The target was the bacterial sporulation initiation phosphotransferase F.

Target sequence: MEAKQSFSTSDVARYCHVTADTIRKWAEAGRLRVFKTPGGHRRIRREELLHFLKENDIPIHEDLENPGIKVLVVDDEKAIISVIRRYLESIKTPFQIEVATDGFDAGRLTASFRPSVVFLDLRLPGIDGFEVCRRIKHHPLTESTQVIAMTGYYQGETAERVLEYGASLLIAKPFTTDDLKNALEKAGIKVD

Starting minibinder sequence: MKYEFATMVILSKNATEEQIQKIRRVLLKRFGLKANGDNGEYRLTEKKQPNGSTELLVERKIKQ

Computed backbone of the complex, before any changes:
Amino acid sequence: MEAKQSFSTSDVARYCHVTADTIRKWAEAGRLRVFKTPGGHRRIRREELLHFLKENDIPIHEDLENPGIKVLVVDDEKAIISVIRRYLESIKTPFQIEVATDGFDAGRLTASFRPSVVFLDLRLPGIDGFEVCRRIKHHPLTESTQVIAMTGYYQGETAERVLEYGASLLIAKPFTTDDLKNALEKAGIKVD
Amino acid sequence: MKYEFATMVILSKNATEEQIQKIRRVLLKRFGLKANGDNGEYRLTEKKQPNGSTELLVERKIKQ
């Protein structure tokens, strides 16, 4: 939940693709600012590491730069994606956002990205949204993912099916940013 | 008495009363609720939000 705020010289060496001895030499040369714990171990603050990686054009590993809550948005409508993305970017809670526009990409990203929350449109090209929901909730590695289903249709059968397949909740389109906040909070995400 | 989240449906301001009642009936059936929305284990509440949305919230009663 909380991002790691300091790193050992071994951690930094891994992120920089060098040896720990090289990190120690860089610290001694003043290229990398360090501090010592009460036990005498050298640590590098998160901010310093990120600044160093950026200044030296070293690729920043995902687990270092994007510690936010992982959200996958699955919808082929650009307007819906934009609304959700803009809302998530407007609040203090940090999010890592990925987008899929069909059921195949949704399945792939669910497995590789391992989101905490999926906003899932039920009408998708390829594998339909009901099947995506079922696969997420019946796979041991993704069953804990919170699925917020989205639909443009107010049909009882749609609600019954998606809830039966394990969706945490259902939002009818069109929705507001207040609706998004409410849905996220009910899904266990503290917004603000 | 404490409650924990079970599920929720958010219907837009454009939803008709008929559409709202259809979804309500799905929730009543799914959780074995009586017409009053309560069966001693779960409760369903309906709330109209200031933005015009209708929230149908199902919560489980916590015995401890």

All structures and binding outcomes were computational predictions, and none was measured by experiment.

## Round 1: positions 8 and 19

The binder received arginine in place of Met8 and isoleucine in place of Gln19, and the modelled interface deteriorated sharply. Met8, on the first strand, had rested against the target's Leu169, Asn182 and Lys186, and Gln19, on the helix, against its Tyr154. No reliable binding arrangement emerged, perhaps partly because arginine brought positive charge near Lys186.

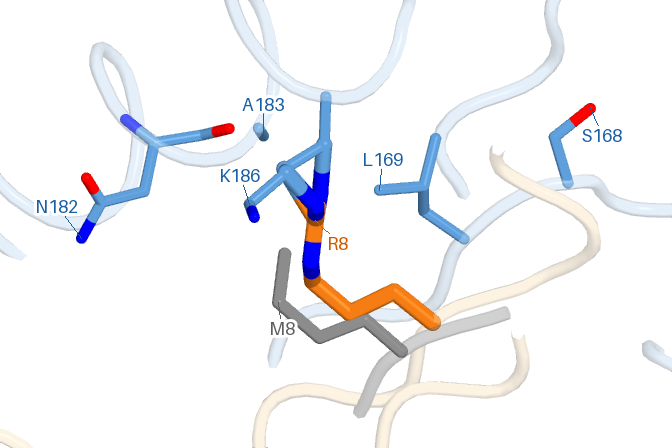
Arginine in place of Met8 near target Leu169 and Lys186, with the old side chain gray, the new one orange and target residues blue. Only one of the repeated predictions is pictured each time, with dashes for its possible hydrogen bonds; the discussion ignores those that don't recur across predictions.

## Round 2: positions 9 and 10

Threonine in place of Val9 and aspartate in place of Ile10 were predicted to be very damaging. The original strand residues had covered the target's Leu170, Ile171 and Asp179, but the variant could not be placed with confidence. Polar groups plausibly suited this largely hydrophobic patch poorly, especially an acid beside Asp179.

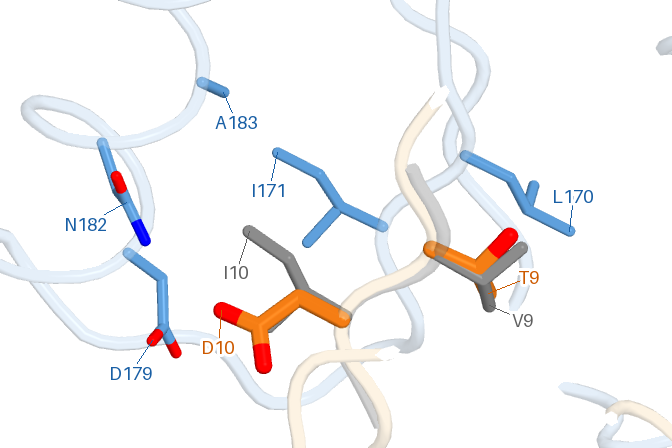
Threonine in place of Val9 and aspartate in place of Ile10, overlaid on the earlier complex near target Leu170, Ile171 and Asp179.

## Round 3: position 51

Phenylalanine in place of Asn51 was predicted to be tolerated, without benefit, so the starting design remained the current lead. This binder loop lost its hydrogen bonds to the target's Thr176 and Asp179, and the ring found no lasting partner. Those bonds therefore seemed dispensable.

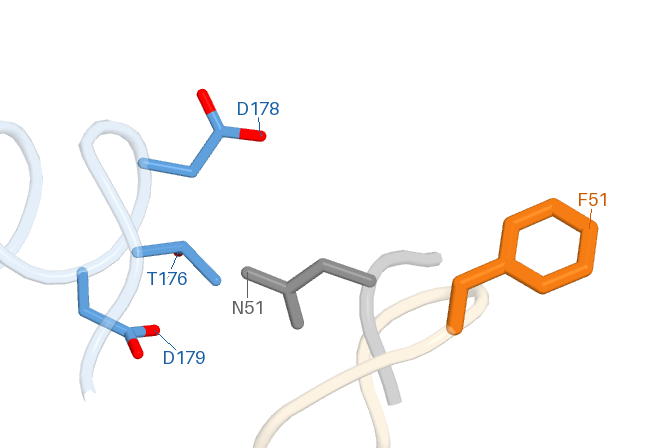
Phenylalanine in place of Asn51 near target Thr176, Asp178 and Asp179.

## Round 4: positions 10 and 49

With tyrosine in place of Ile10 and arginine in place of Gln49, the design was expected to be a much weaker binder. Tyr10 added a hydrogen bond to the target's Asp179, and Arg49, on the second strand, formed new salt bridges with its Asp178 and Asp179. However, the binder's Met8, Ser53 and Leu57 lost their respective contacts with target Asn182, Asp179 and Lys186, which may have outweighed the gains.

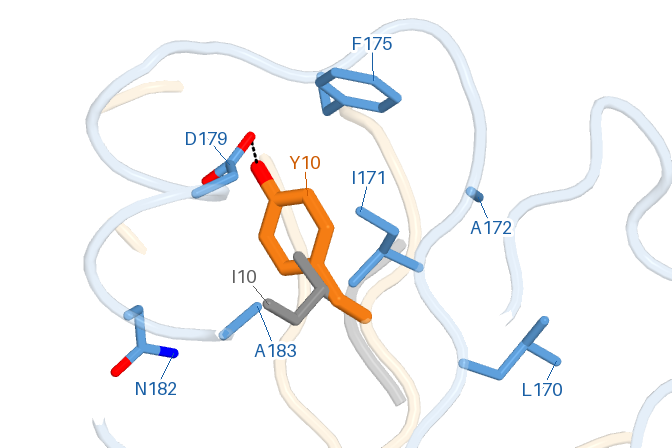
Tyrosine in place of Ile10 near target Ile171, Asp179 and Asn182.

## Round 5: position 8

Leucine in place of Met8 improved the modelled interface, and this variant became the current lead. Leu8 left the target's Asn182 but still lay against Leu169 and Lys186, and its backbone now bonded to target Ser168 as well as Leu170. The binder's Thr7 exchanged its hydrogen bond to Ser168 for contact with target Leu163. The shorter, branched side chain may have let the strands pair more fully.

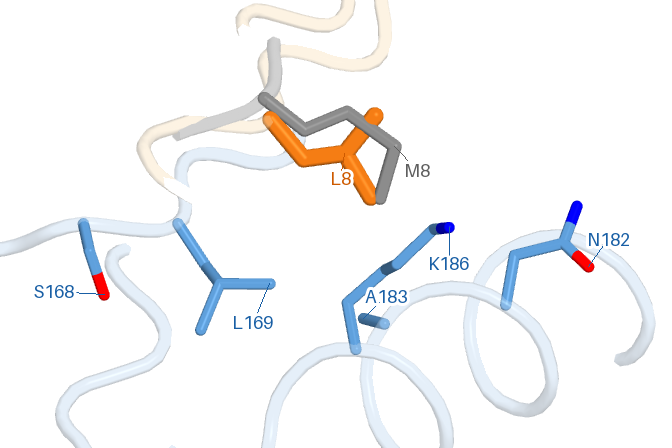
Leucine in place of Met8 near target Ser168, Leu169 and Lys186.

## Round 6: positions 12 and 14

Proline in place of Ser12 and glutamine in place of Asn14, in the loop after the first strand, were predicted to be advantageous and were carried forward. Pro12 gave up serine's hydrogen bond to the target's Tyr154 but nestled against its Ala172 as well as Tyr154 and Pro174. Position 14 still only grazed the target. Proline possibly steadied the loop, though neither swap was tested alone.

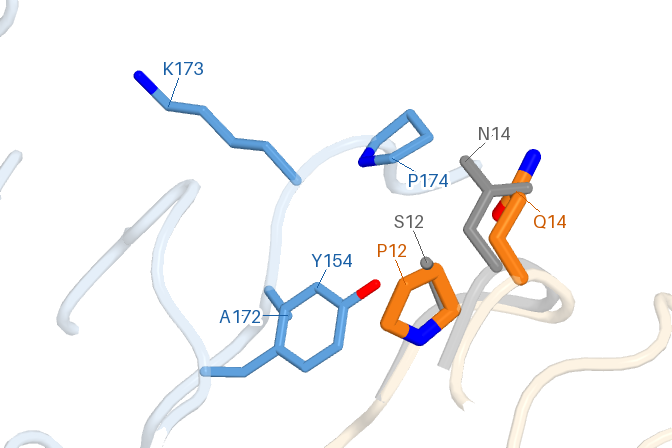
Proline in place of Ser12 and glutamine in place of Asn14 near target Tyr154, Ala172 and Pro174.

## Round 7: positions 14, 19 and 57

This round combined tyrosine in place of Gln14, tryptophan in place of Gln19 and tyrosine in place of Leu57. The modelled interface deteriorated greatly. Tyr14 and Trp19 gained hydrogen bonds to the target backbone at Lys173 and Tyr154, respectively, while Tyr57 scarcely reached its Lys186. The binder's Pro12 and Ala15 came away from Tyr154, and Pro12 also from target Pro174, suggesting that the added bulk displaced the loop.

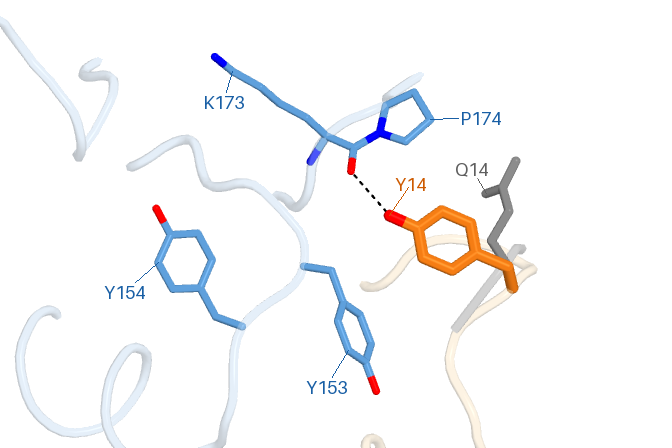
Tyrosine in place of Gln14 near target Tyr154, Lys173 and Pro174.

## Round 8: position 57

On its own, tyrosine in place of Leu57 was expected to give a weaker binder. Leucine, on the third strand, had leaned on the target's Lys186, whereas tyrosine made no persistent contact. Leucine probably fitted lysine's hydrocarbon stem better.

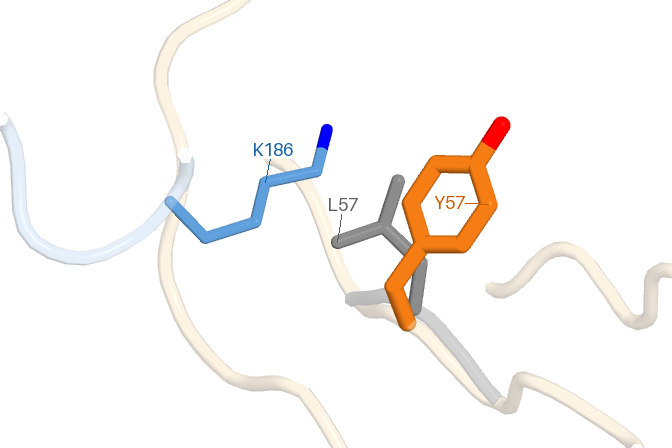
Tyrosine in place of Leu57 near target Lys186.

## Round 9: positions 7 and 14

Alanine in place of Thr7 and glutamate in place of Gln14 left the modelled interface about as good as before, and neither was kept. Both positions stayed marginal, 7 beside the target's Leu163 and Ser168, and 14 beside its Tyr154 and Pro174. A new contact between binder Leu8 and target Ala183 brought no evident gain.

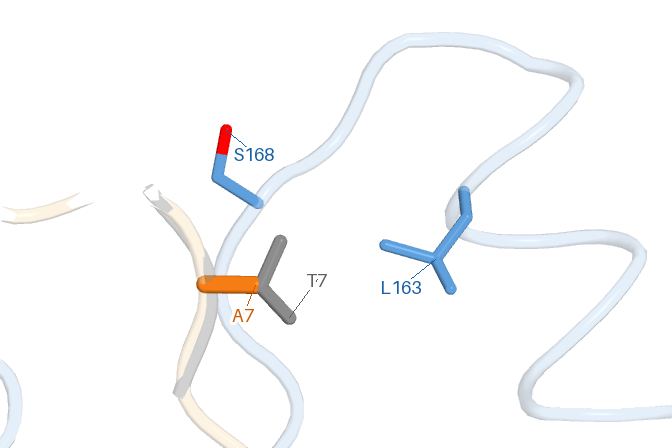
Alanine in place of Thr7 near target Leu163 and Ser168.

## Round 10: positions 51 and 53

Lysine in place of Asn51, together with tyrosine in place of Ser53, was predicted to be severely damaging. Both original residues had hydrogen-bonded to the target's Asp179, and the variant yielded no dependable complex. Since Asn51 had been replaceable earlier, loss of its bonds alone was an unlikely explanation.

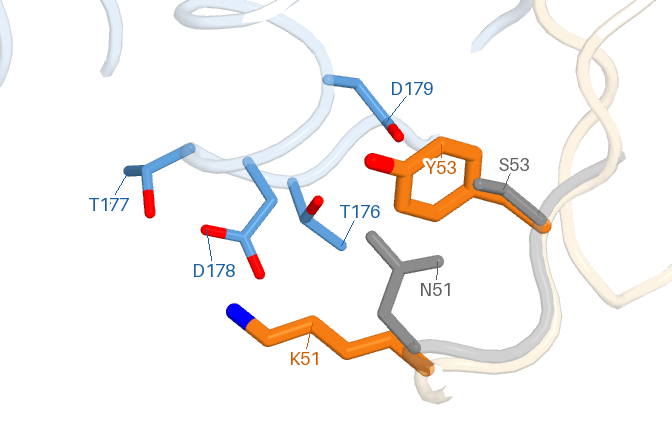
Lysine in place of Asn51 and tyrosine in place of Ser53, overlaid on the earlier complex near target Thr176 and Asp179.

## Round 11: positions 6, 12 and 14

Next came glutamine in place of Ala6, isoleucine in place of Pro12 and methionine in place of Gln14. A far weaker binder was expected, and its position on the target was uncertain. Only Pro12 had made close contact, with target Tyr154, Ala172 and Pro174, making its loss a plausible but unproven cause.

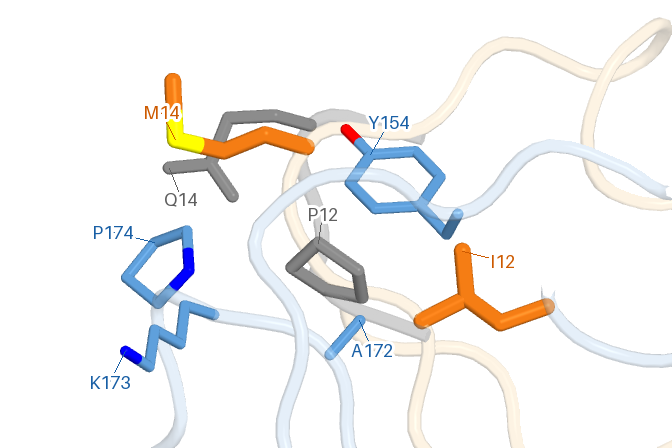
Isoleucine in place of Pro12 and methionine in place of Gln14, overlaid on the earlier complex near target Tyr154 and Pro174.

## Round 12: position 10

With tryptophan in place of Ile10, the modelled interface deteriorated drastically. Isoleucine had fitted against the target's Ile171 and Asp179 while its backbone paired with target Leu170 and Ala172. No convincing arrangement remained, probably because the large ring obstructed that pairing.

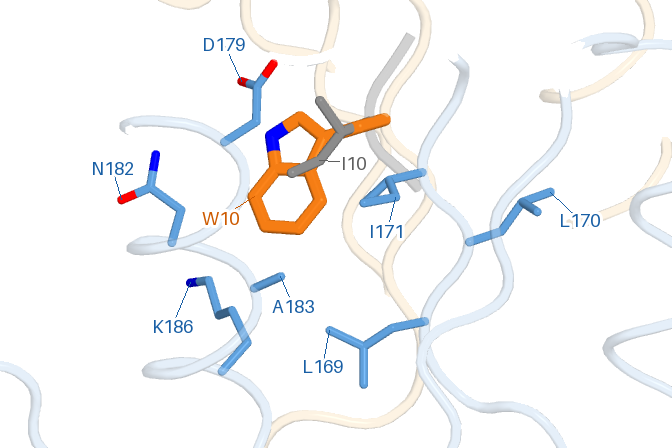
Tryptophan in place of Ile10 near target Ile171, Asp179 and Ala183.

## Round 13: positions 10 and 55

Leucine in place of Ile10 and glutamine in place of Glu55 were predicted to be tolerated but did not displace the current lead. Leu10 preserved isoleucine's contacts and also reached the target's Asn182. Gln55, on the third strand, retained the hydrogen bond to Asn182, which apparently needed no charge.

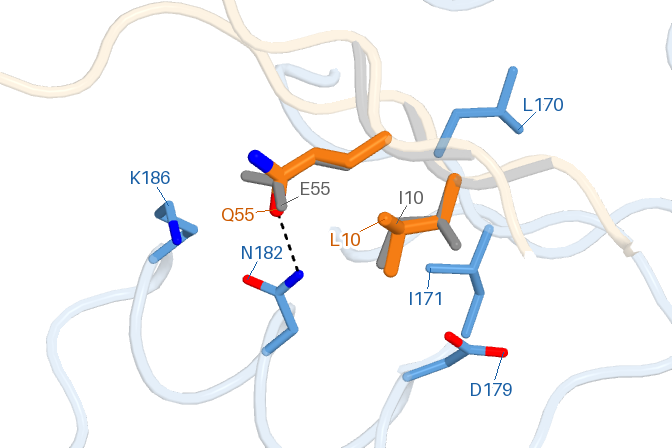
Leucine in place of Ile10 and glutamine in place of Glu55 near target Ile171, Asp179 and Asn182.

## Round 14: positions 5, 6 and 8

The first strand took tyrosine in place of Phe5, glutamine in place of Ala6 and phenylalanine in place of Leu8, a combination predicted to be highly damaging. Tyr5 gained a hydrogen bond to the target's Ser168, Gln6 remained peripheral, and Phe8 added target Asn182 and Ala183 to leucine's partners. These contacts did not explain the decline.

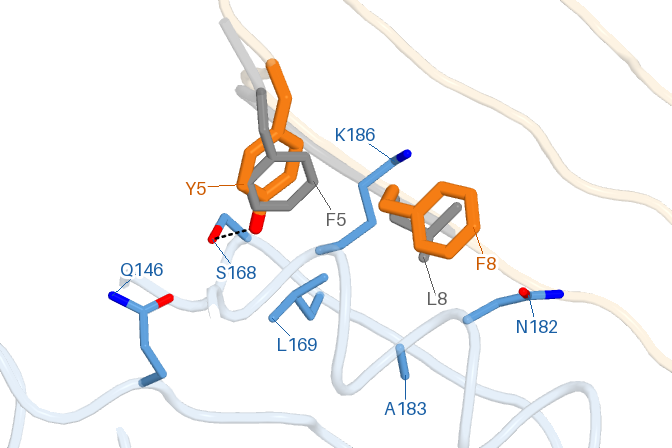
Tyrosine in place of Phe5 and phenylalanine in place of Leu8 near target Ser168, Leu169 and Lys186.

## Round 15: positions 7, 22 and 30

With alanine in place of Thr7, alanine in place of Lys22 and histidine in place of Arg30, the modelled interface improved, and all three joined the current lead. Ala7 settled against the target's Ser168. On the helix, position 22 now brushed target Gly156, while His30 stayed against target Leu163 without arginine's hydrogen bond to its backbone. Ala7 had brought no evident gain in round 9, hinting at the helix swaps, but none was isolated.

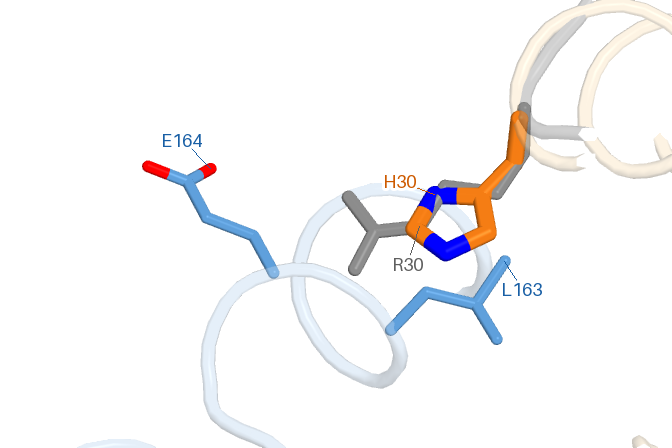
Histidine in place of Arg30 near target Leu163 and Glu164.

## Round 16: positions 11, 19 and 27

Glutamate in place of Leu11, asparagine in place of Gln19 and phenylalanine in place of Leu27 were expected to make a much weaker binder. Leu11 and Gln19 had both met the target's Tyr154, while Leu27 had skimmed its Leu163. No trustworthy complex emerged, perhaps because a charge and a shorter side chain covered the tyrosine ring poorly.

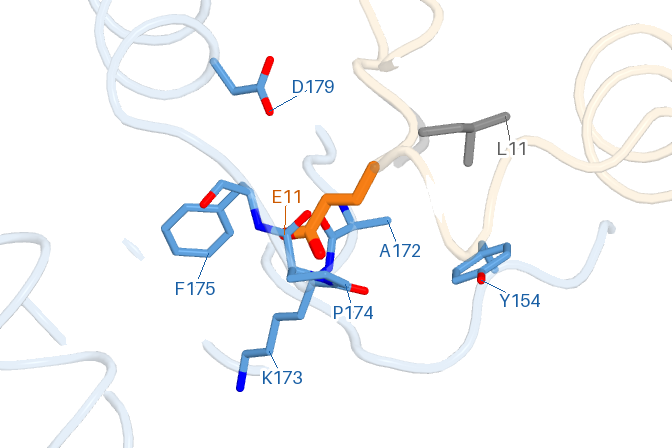
Glutamate in place of Leu11, overlaid on the earlier complex near target Tyr154, Ala172 and Pro174.

## Round 17: positions 12, 26 and 53

Valine in place of Pro12, tyrosine in place of Val26 and histidine in place of Ser53 were predicted to be strongly damaging, leaving the binder's placement unresolved. Val26 had sat against Gly156, Ala159 and Glu160 on a target helix, where tyrosine may have lacked room. Losing proline's fit or serine's bond to target Asp179 could also have mattered.

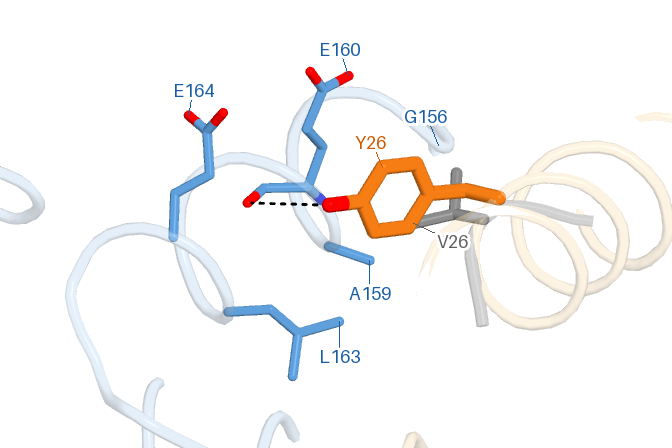
Tyrosine in place of Val26 near target Gly156, Ala159 and Glu160.

## Round 18: position 10

Alanine in place of Ile10 was predicted to be tolerated, with no advantage, and was not kept. Backbone pairing with the target's Leu170 and Ala172 survived, as did contact with its Ile171, although Ala10 no longer reached target Asp179 and binder Leu8 left target Lys186. Filling this space thus seemed less important than not overfilling it.

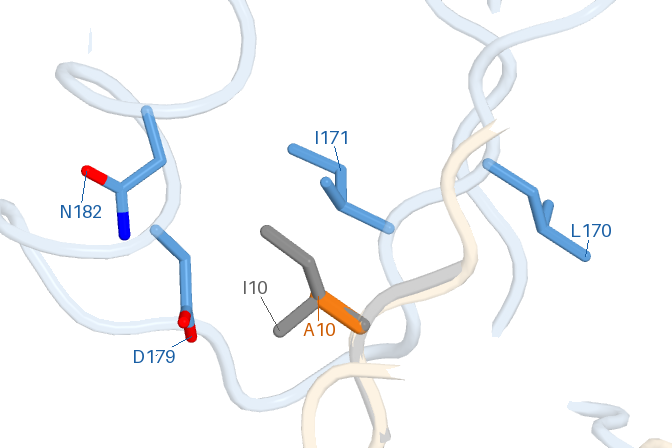
Alanine in place of Ile10 near target Leu170, Ile171 and Asp179.

## What the predictions favored

The best design came from round 15 and was expected to be a far stronger binder than the start. It carried the swaps to Ala7, Leu8, Pro12, Gln14, Ala22 and His30.

Final sequence: MKYEFAALVILPKQATEEQIQAIRRVLLKHFGLKANGDNGEYRLTEKKQPNGSTELLVERKIKQ

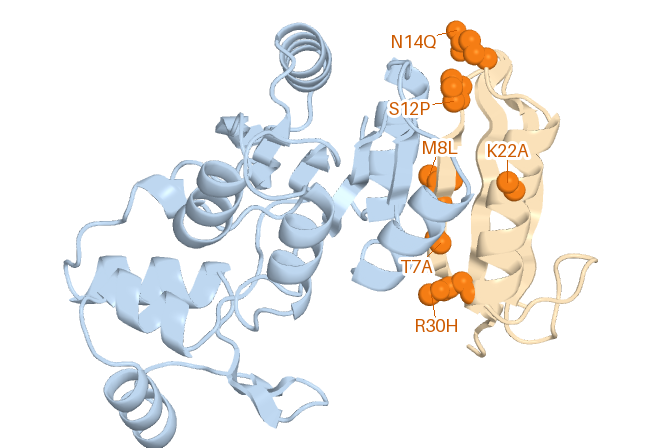
The final complex, with the target pale blue, the binder pale orange and side chains that differ from the start as orange spheres.

The predictions favored a binder strand whose positions 8 and 10 paired with the target backbone at Ser168, Leu170 and Ala172. Leucine served best at 8, and a small or medium aliphatic side chain at 10, with hydrophobic Phe5 and Val9 alongside. Leu11, Pro12, Ala15 and Gln19 gathered around the target's Tyr154, while Ile23, compact Val26 and His30 covered the target from Gln155 to Leu163. Leucine was preferred to tyrosine at 57, beside target Lys186. Polar side chains at 53 and 55 bonded to target Asp179 and Asn182.

The clearest things to avoid were tryptophan at 10 and tyrosine at 57, each predicted to be damaging alone. Combined swaps argued more tentatively against charge at 8, 10 or 11, bulky rings at 8, 19, 26 or 53, and replacing Pro12. Extra hydrogen bonds and salt bridges did not compensate when the existing fit was disturbed.